Designing a Minibinder Against a Campylobacter Polyketide Cyclase

The site on this polyketide cyclase, from an unclassified Campylobacter, sets greasy leucine, isoleucine and aromatic side chains beside positively charged lysines and an arginine. A binder must cover the nonpolar surface without burying those charges unpaired. All structures and outcomes here are a model's predictions of the interface, and none is a laboratory measurement.

Target sequence: MATCTTTSKINCDIKRVWQVVTSFKECVWRSDLKETKILDETHFVEISKNSRQTNFKITLCKPYERLELEIENESIKGSWIGNFKEENSQTILNFTENIKPKNIFLAPILYFYLKKQQNLYISDLKRALNC

Starting binder: DILSLLTTPELQRRWMTEPGAAMAEFDFIEDLYLELEERGEATDEERRIYNELKAIVDAFLDEIF

Folding the sequences together gives this model.
């Protein structure tokens, strides 16, 4: 089990941040994705630029407060938890991933992959918000 | 100096045999580099080497995951 938590402050109001994070169909702002597919109200799929498919299930959605996802692909399985808070017209994000590797030989490097992916997500998010 | 850390032959060798340890060493080097960059103290040569090494690391992780 690898755990990666990232806290970030975004100079945008929480409604704009929430809108971008939860608009799963819109993937152009994600530099690592080529496509997302919406399966139903709680399931979607991300297809990365290297063509790997990752399945997501929305397990909790409290608008402007908290989003919880289950994550699974060929290599990993786990959860993503996003907490959102507004302070002085800015948004505080706290994102946590708890991921198990499906292959024990991946365990030594999994944390660094999660750290890489979270940093990329935040960087892409800030660029998309342009604030 | 950060250049000597980025160019060690030992790091290159460890990618093949001990990828977990190699990743931890890169993560440490990355933290040092990013601190220099934030202070405006990173040289152009350090930035070039870091970007090259980062691209190699990212490609490795993307191939696996």
């Amino acid at each position: 089990m690898a755990t990666c938590t990232t806290t970030s402050k975004i100079n945008c109001d929480i409604k704009r941040v929430w809108q971008v994070v939860t608009s799963f169909k819109e993937c152009v702002w994600r530099s690592d994705l080529k496509e997302t597919k919406i399966l139903d109200e709680t399931h979607f799929v991300e297809i990365s630029k290297n063509s790997r498919q990752t399945n997501f299930k929305i397990t909790l959605c409290k608008p402007y407060e908290r989003l919880e996802l289950e994550i699974e692909n060929e290599s990993i399985k786990g959860s993503w938890i996003g907490n959102f808070k507004e302070e002085n017209s800015q948004t505080i994000l706290n994102f946590t991933e708890n991921i198990k590797p499906k292959n024990i030989f991946l365990a030594p490097i999994l944390y660094f992959y999660l750290k890489k992916q979270q940093n990329l997500y935040i960087s892409d998010l800030k660029r998309a918000l342009n604030c | 100096d950060i250049l000597s850390l980025l160019t060690t032959p030992e790091l290159q060798r460890r990618w093949m045999t001990e990828p977990g340890a190699a990743m931890a060493e890169f993560d440490f080097i990355e933290d040092l580099y990013l601190e220099l960059e934030e202070r405006g103290e990173a040289t152009d040569e350090e930035r070039r080497i870091y970007n090259e090494l980062k691209a190699i690391v990212d490609a490795f992780l993307d191939e696996i995951f």

The starting binder meets the target through its second and third helices and its terminal residue, F65. Mutations always refer to the binder. Each mutant is made from, and compared with, the current lead, which at first is the starting design.

Mutant 1. D58N/L61V alters two helix 3 residues: D58 rests against target K116, and L61 against target Y113 and K116. The predicted loss is large, and no reliable binding pose emerges. Valine is shorter than leucine and less suited to a helix, while asparagine removes a charge near a lysine. Either could be responsible.

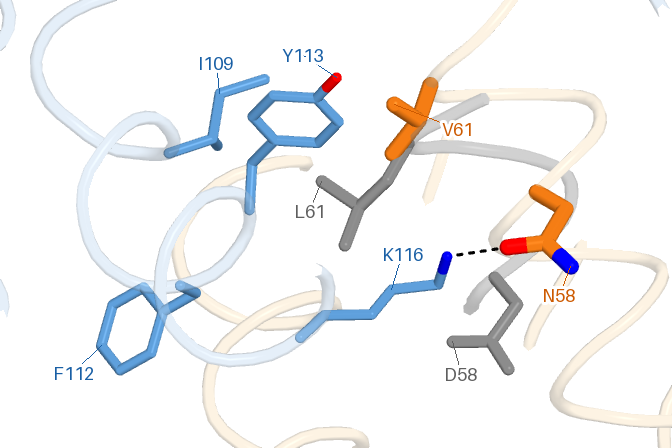
L61V and D58N near target I109, F112, Y113 and K116, with old side chains gray, new ones orange and target residues blue. Only one of the repeated predictions is pictured each time, with dashes for its possible hydrogen bonds; a bond that most other predictions lack is treated as absent in the text.

Mutant 2. In D31N/D58E/I64F, the outgoing D31 forms a salt bridge with target K115, and D58 touches target K116. I64 contacts target I109 and hydrogen-bonds through its backbone to target R52. The ranking is essentially unchanged. F64 adds target L106 and a backbone bond to target S75, but N31 and E58 only graze their lysines, and binder D62 loses its bonds to target N50 and K116. Gains and losses may cancel.

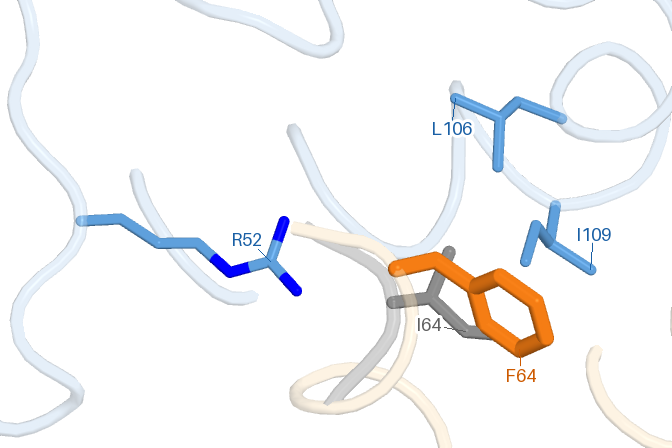
I64F beside target R52, L106 and I109.

Mutant 3. A24R/F65L replaces an alanine that brushes target F112, along with the terminal phenylalanine. F65 nestles among target I76, L106, I109, L110 and Y113, its backbone bonded to target R52. The calculation strongly disfavors this mutant and finds no dependable pose. Leucine may fill that hollow poorly, though a new arginine facing a cationic site could also hurt.

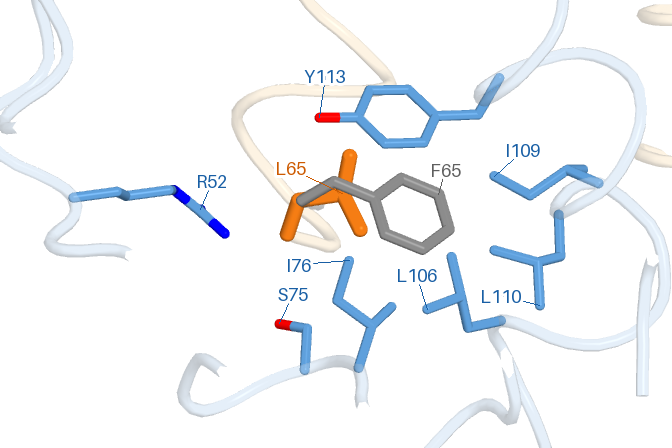
F65L among target R52, I76, L106, I109, L110 and Y113.

Mutant 4. I64N alone puts a polar side chain where isoleucine meets target I109 and makes a backbone bond to target R52. The predicted effect is neutral. N64 lies against target L106 and I109, its backbone now bonds to target S75, and binder D31 loses its salt bridge. Position 64 apparently need not be hydrophobic.

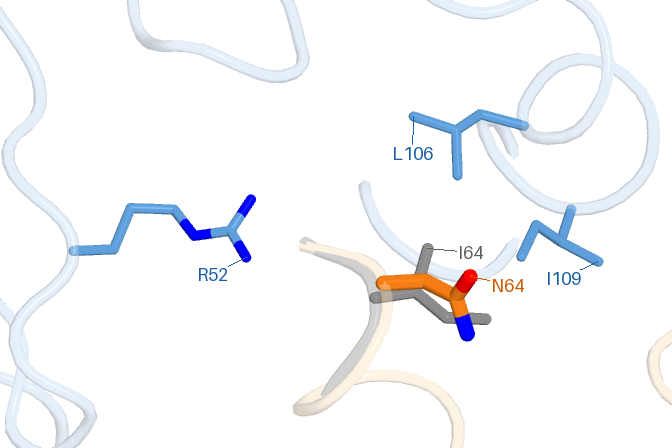
I64N with target R52, L106 and I109.

Mutant 5. F60W enlarges a helix 3 ring that leans on target I109. The result is a predicted gain, and this mutant becomes the current lead. W60 makes no persistent target contact in this model, so the contacts do not explain the improvement.

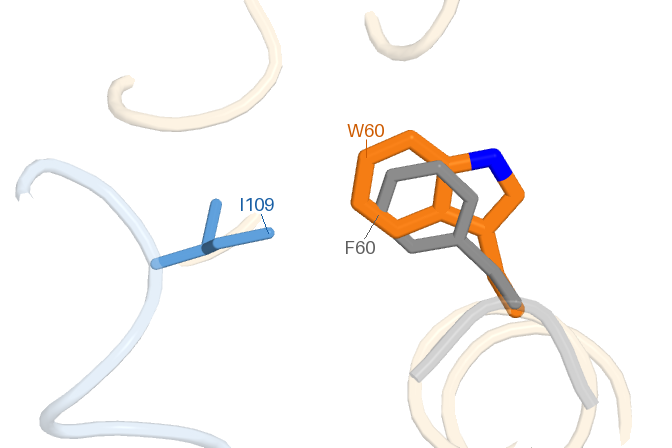
F60W near target I109.

Mutant 6. D27F/E30M/D62N removes three acids. D27 lies on target F112 and pairs with target K115, E30 has no stable target partner, and D62 bonds to target N50 through its backbone and pairs with target K116. The mutant ranks far lower, with no credible pose. Losing salt bridges to both lysines is a plausible cause.

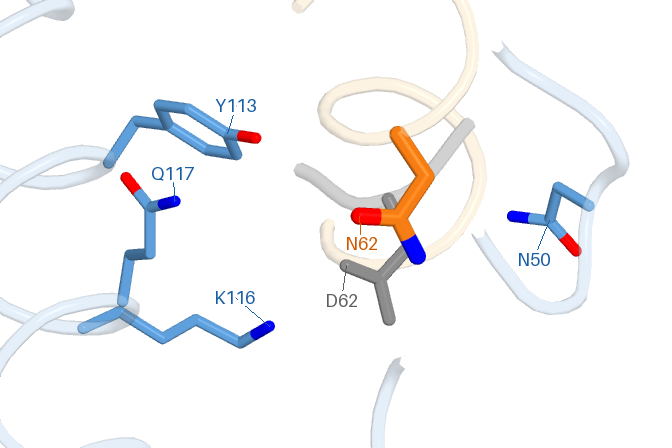
D62N amid target N50, Y113, K116 and Q117.

Mutant 7. P19V/A24M/D31T changes helix 2, where P19 skims target I109, A24 skims target F112, and D31 pairs with target K115. The calculation shows no clear preference, so the lead stays. V19 and M24 remain marginal, and T31 has no steady partner. Binder L3 reaches target L106, and binder L6 and Q12 reach target F105, while M23 leaves target I109. The D31 salt bridge seems dispensable, at least with these new contacts.

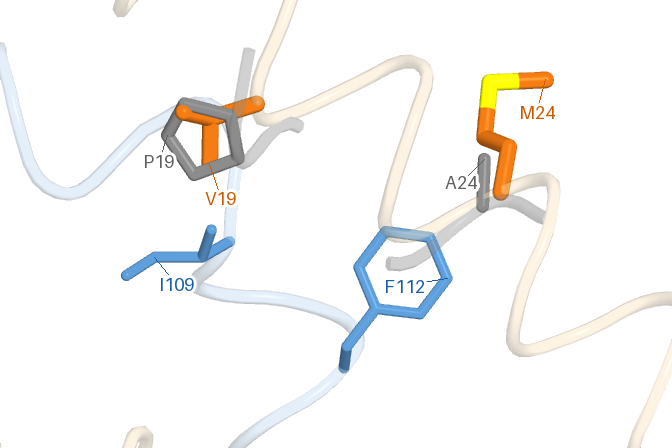
A24M and P19V near target I109 and F112.

Mutant 8. D62N/E63R replaces the aspartate that engages target N50 and K116, and the glutamate whose backbone bonds to target R52. This is a poorer predicted binder. Both backbone bonds survive, but position 62 loses its salt bridge. Binder D58 now pairs with target K116, and A24 settles on target F112. The shift toward positive charge beside a cationic surface probably outweighs these additions.

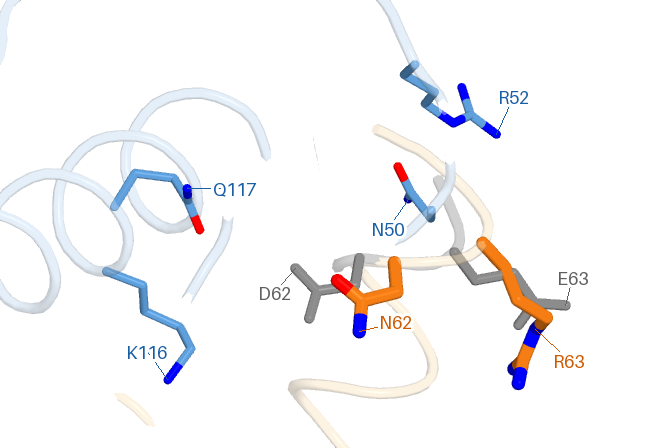
D62N and E63R facing target N50, R52, K116 and Q117.

Mutant 9. D62L/E63S exchanges the same two acids, partners of target N50, K116 and R52, for uncharged residues. The predicted effect is strongly negative. L62 merely rests on target N50, while S63 keeps the backbone bond to target R52. Binder E30 and D58 both form salt bridges with target K116, and A24 meets target F112. Acids elsewhere apparently cannot substitute for those at the end of helix 3.

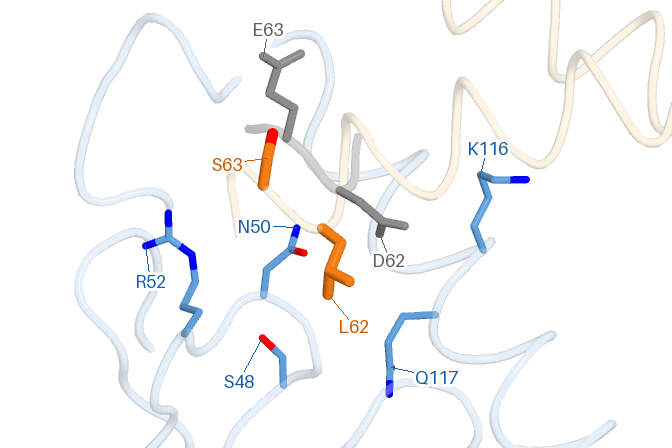
D62L and E63S with target S48, N50, R52, K116 and Q117.

Mutant 10. D27P/E30D changes D27, which contacts target F112 and K115, and E30, which has no lasting contact. A large predicted loss follows. P27, D30 and binder F26 all touch target F112, but M23 leaves it, L61 shifts from target K116 toward I109 and F112, and both salt bridges to target K115 disappear. Proline lacks a charge and a backbone NH, so it may both break the ion pair and distort helix 2.

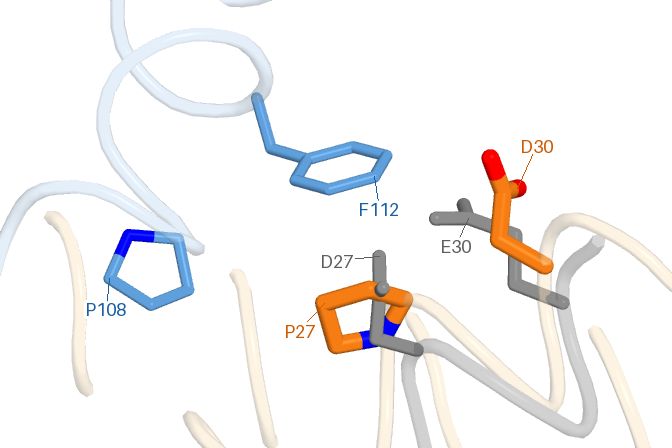
D27P and E30D near target P108 and F112, with the old binder superimposed on the new pose.

Mutant 11. L61I/F65A alters the leucine lying on target Y113 and K116 and the ring seated in the target's nonpolar hollow. The mutant is heavily disfavored, and the model cannot place it with confidence. Alanine would leave the hollow nearly empty, and isoleucine's branching may fit less well at 61. Their shares cannot be separated.

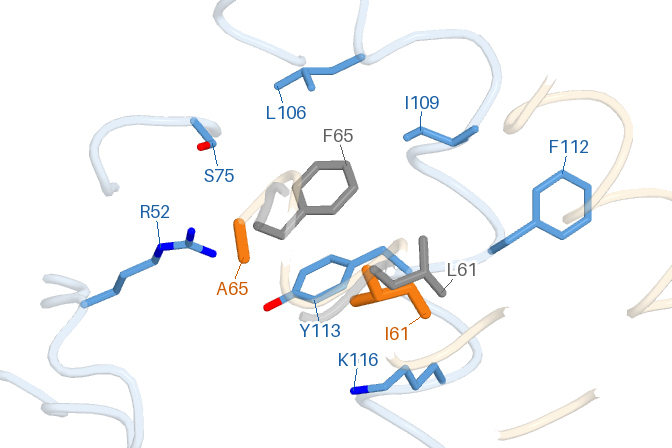
F65A and L61I overlaid on the earlier design's pose, near target R52, L106, I109, F112, Y113 and K116.

Mutant 12. P19Y/A24M/F65Y changes two residues that lightly touch target I109 and F112, and adds a hydroxyl to the ring in the hollow. It ranks much lower. The binder adopts another pose, in which Y19 grazes target N103 and neither M24 nor Y65 holds a contact. The hydroxyl may be costly to bury, although Y19 could also drive the move.

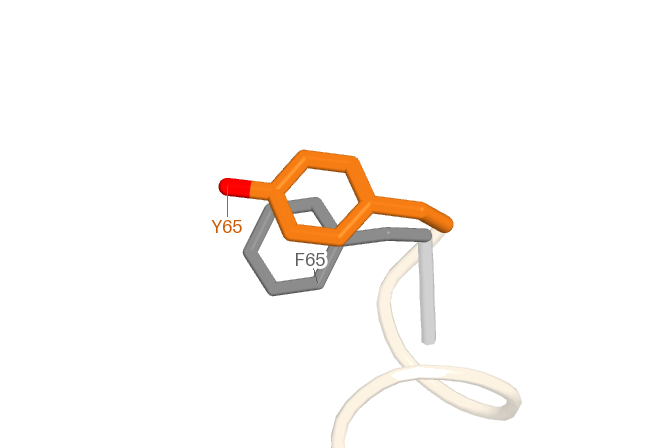
F65Y, with the old binder superimposed on the new pose and no target residue near enough to draw.

Mutant 13. E63I/F65K replaces two residues whose backbones bond to target R52, one being the ring that fills the hollow. The predicted loss is again large, with no trustworthy pose. Lysine would bring positive charge to a greasy recess beside an arginine, just as a neighboring acid is removed.

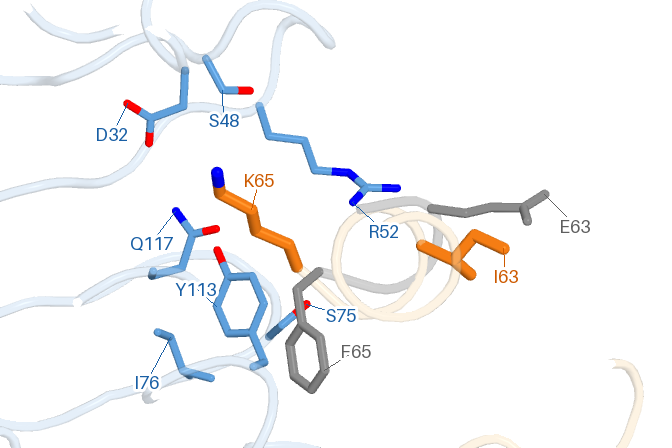
F65K and E63I overlaid on the earlier design's pose, near target R52, S75, I76 and Y113.

Mutant 14. D27A/D62G strips away the aspartates paired with target K115 and K116. This is a far poorer predicted binder, for which no convincing pose is found. As in mutant 6, losing both ion pairs is a likely cause, and glycine may also loosen helix 3.

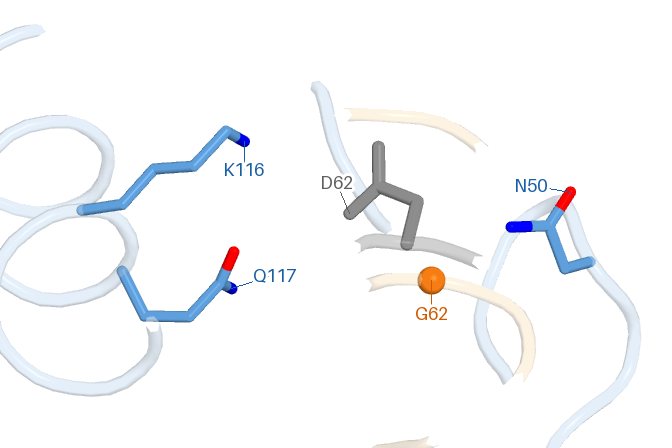
D62G beside target N50, K116 and Q117.

Mutant 15. Q12E/W15L changes two helix 1 residues, neither in steady contact with the target. The predicted effect is positive, and the pair joins W60 in the current lead. E12 and L15 also lack steady contacts, so any explanation is indirect: extra negative charge may suit the site, or the binder's own packing may improve.

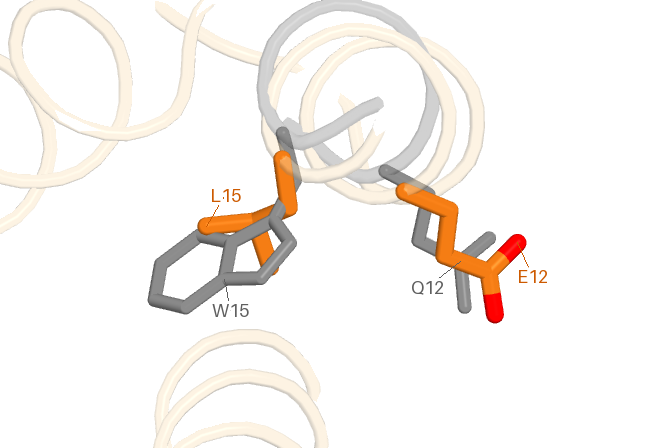
W15L and Q12E, with no target residue close enough to show.

Mutant 16. P19Q/A24N/I64L replaces P19, which brushes target I109, A24, which in this lead rests on target F112, and I64, which meets target I109 and R52. The ranking falls steeply. The pose changes, and none of the new residues keeps a target contact. Since position 64 has accepted dissimilar side chains, the polar amides on helix 2 are the likelier cause.

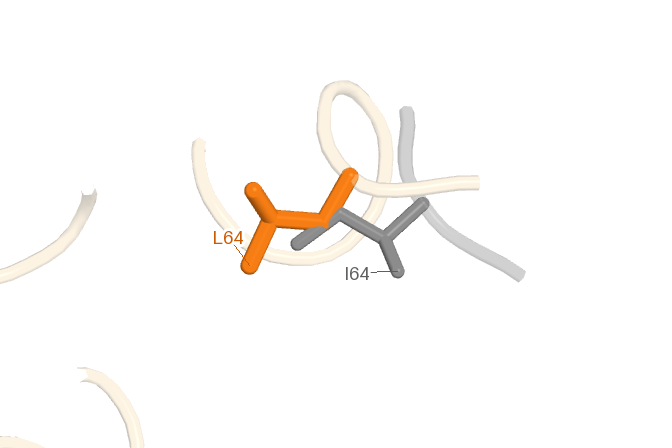
I64L, with the old binder laid over the new pose and no target residue within drawing range.

Mutant 17. V57A/W60F/I64N changes three helix 3 residues. V57 has no stable target contact, W60 touches target I109 in this lead, and I64 meets target I109 and R52. The calculation favors the mutant, which becomes the current lead. F60 and N64 both contact target I109, although N64 lacks the backbone bond to target R52. Binder L61 now also reaches target I109 and F112. Smaller neighbors may let the helix sit closer, but no single mutation can be credited: I64N was neutral earlier, and W60F reverses a previous gain.

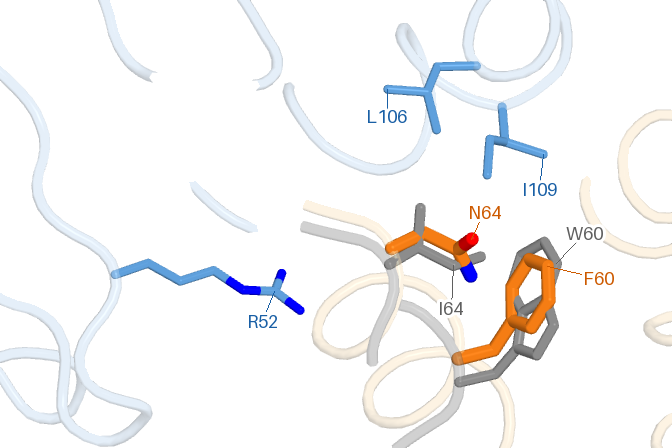
I64N and W60F beside target R52, L106 and I109.

Mutant 18. D27S/D62F replaces D27, which contacts target F112 and K115, and D62, which now bonds to target R52 through its backbone and pairs with target K116. The outcome is a predicted loss. S27 keeps target F112 and hydrogen-bonds to K115, F62 rests on target N50 with a backbone bond to it, and binder L61 leaves target F112. These neutral contacts seem unable to replace the salt bridges.

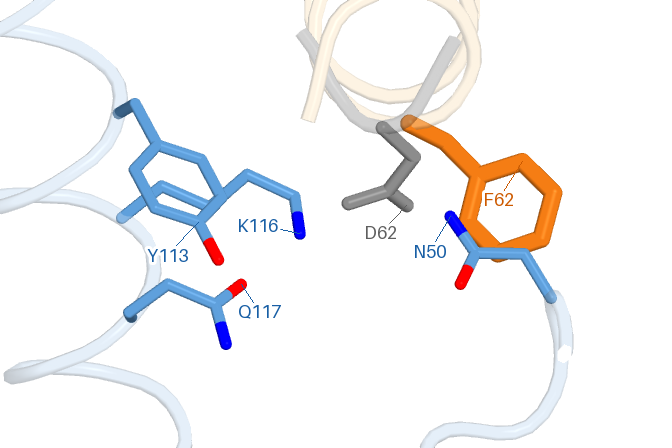
D62F among target N50, Y113, K116 and Q117.

The best design is mutant 17, which differs from the start by Q12E/W15L/V57A/I64N. It ranks far higher than the starting binder, and its predicted interface is confident.

Final binder: DILSLLTTPELERRLMTEPGAAMAEFDFIEDLYLELEERGEATDEERRIYNELKAIADAFLDENF

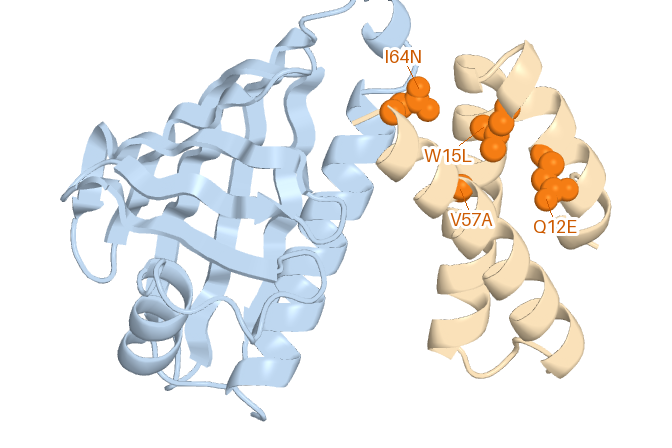
The final complex, with the target pale blue, the binder pale orange and the side chains that differ from the start as orange spheres.

For this target, the predictions favor a nonpolar core bordered by acids. Binder F65 fills the hollow formed by target I76, L106, I109, L110 and Y113, while L61 spans target I109, F112, Y113 and K116. Binder M23 and A24 cover target F112, and F60 covers target I109. At the border, D27 and D62 pair with target K115 and K116, and the binder's terminal backbone bonds to target R52.

The calculations argue for keeping phenylalanine at 65, leucine at 61 and aspartate at 27 and 62. Every mutant that replaces one of these ranks lower, though each also carries other mutations. Added positive charge, proline at 27 and polar residues at 24 likewise appear only in disfavored mutants and are best avoided. Positions 31 and 64 are more forgiving, and the predicted gains come from changes around the main contact residues or away from the interface.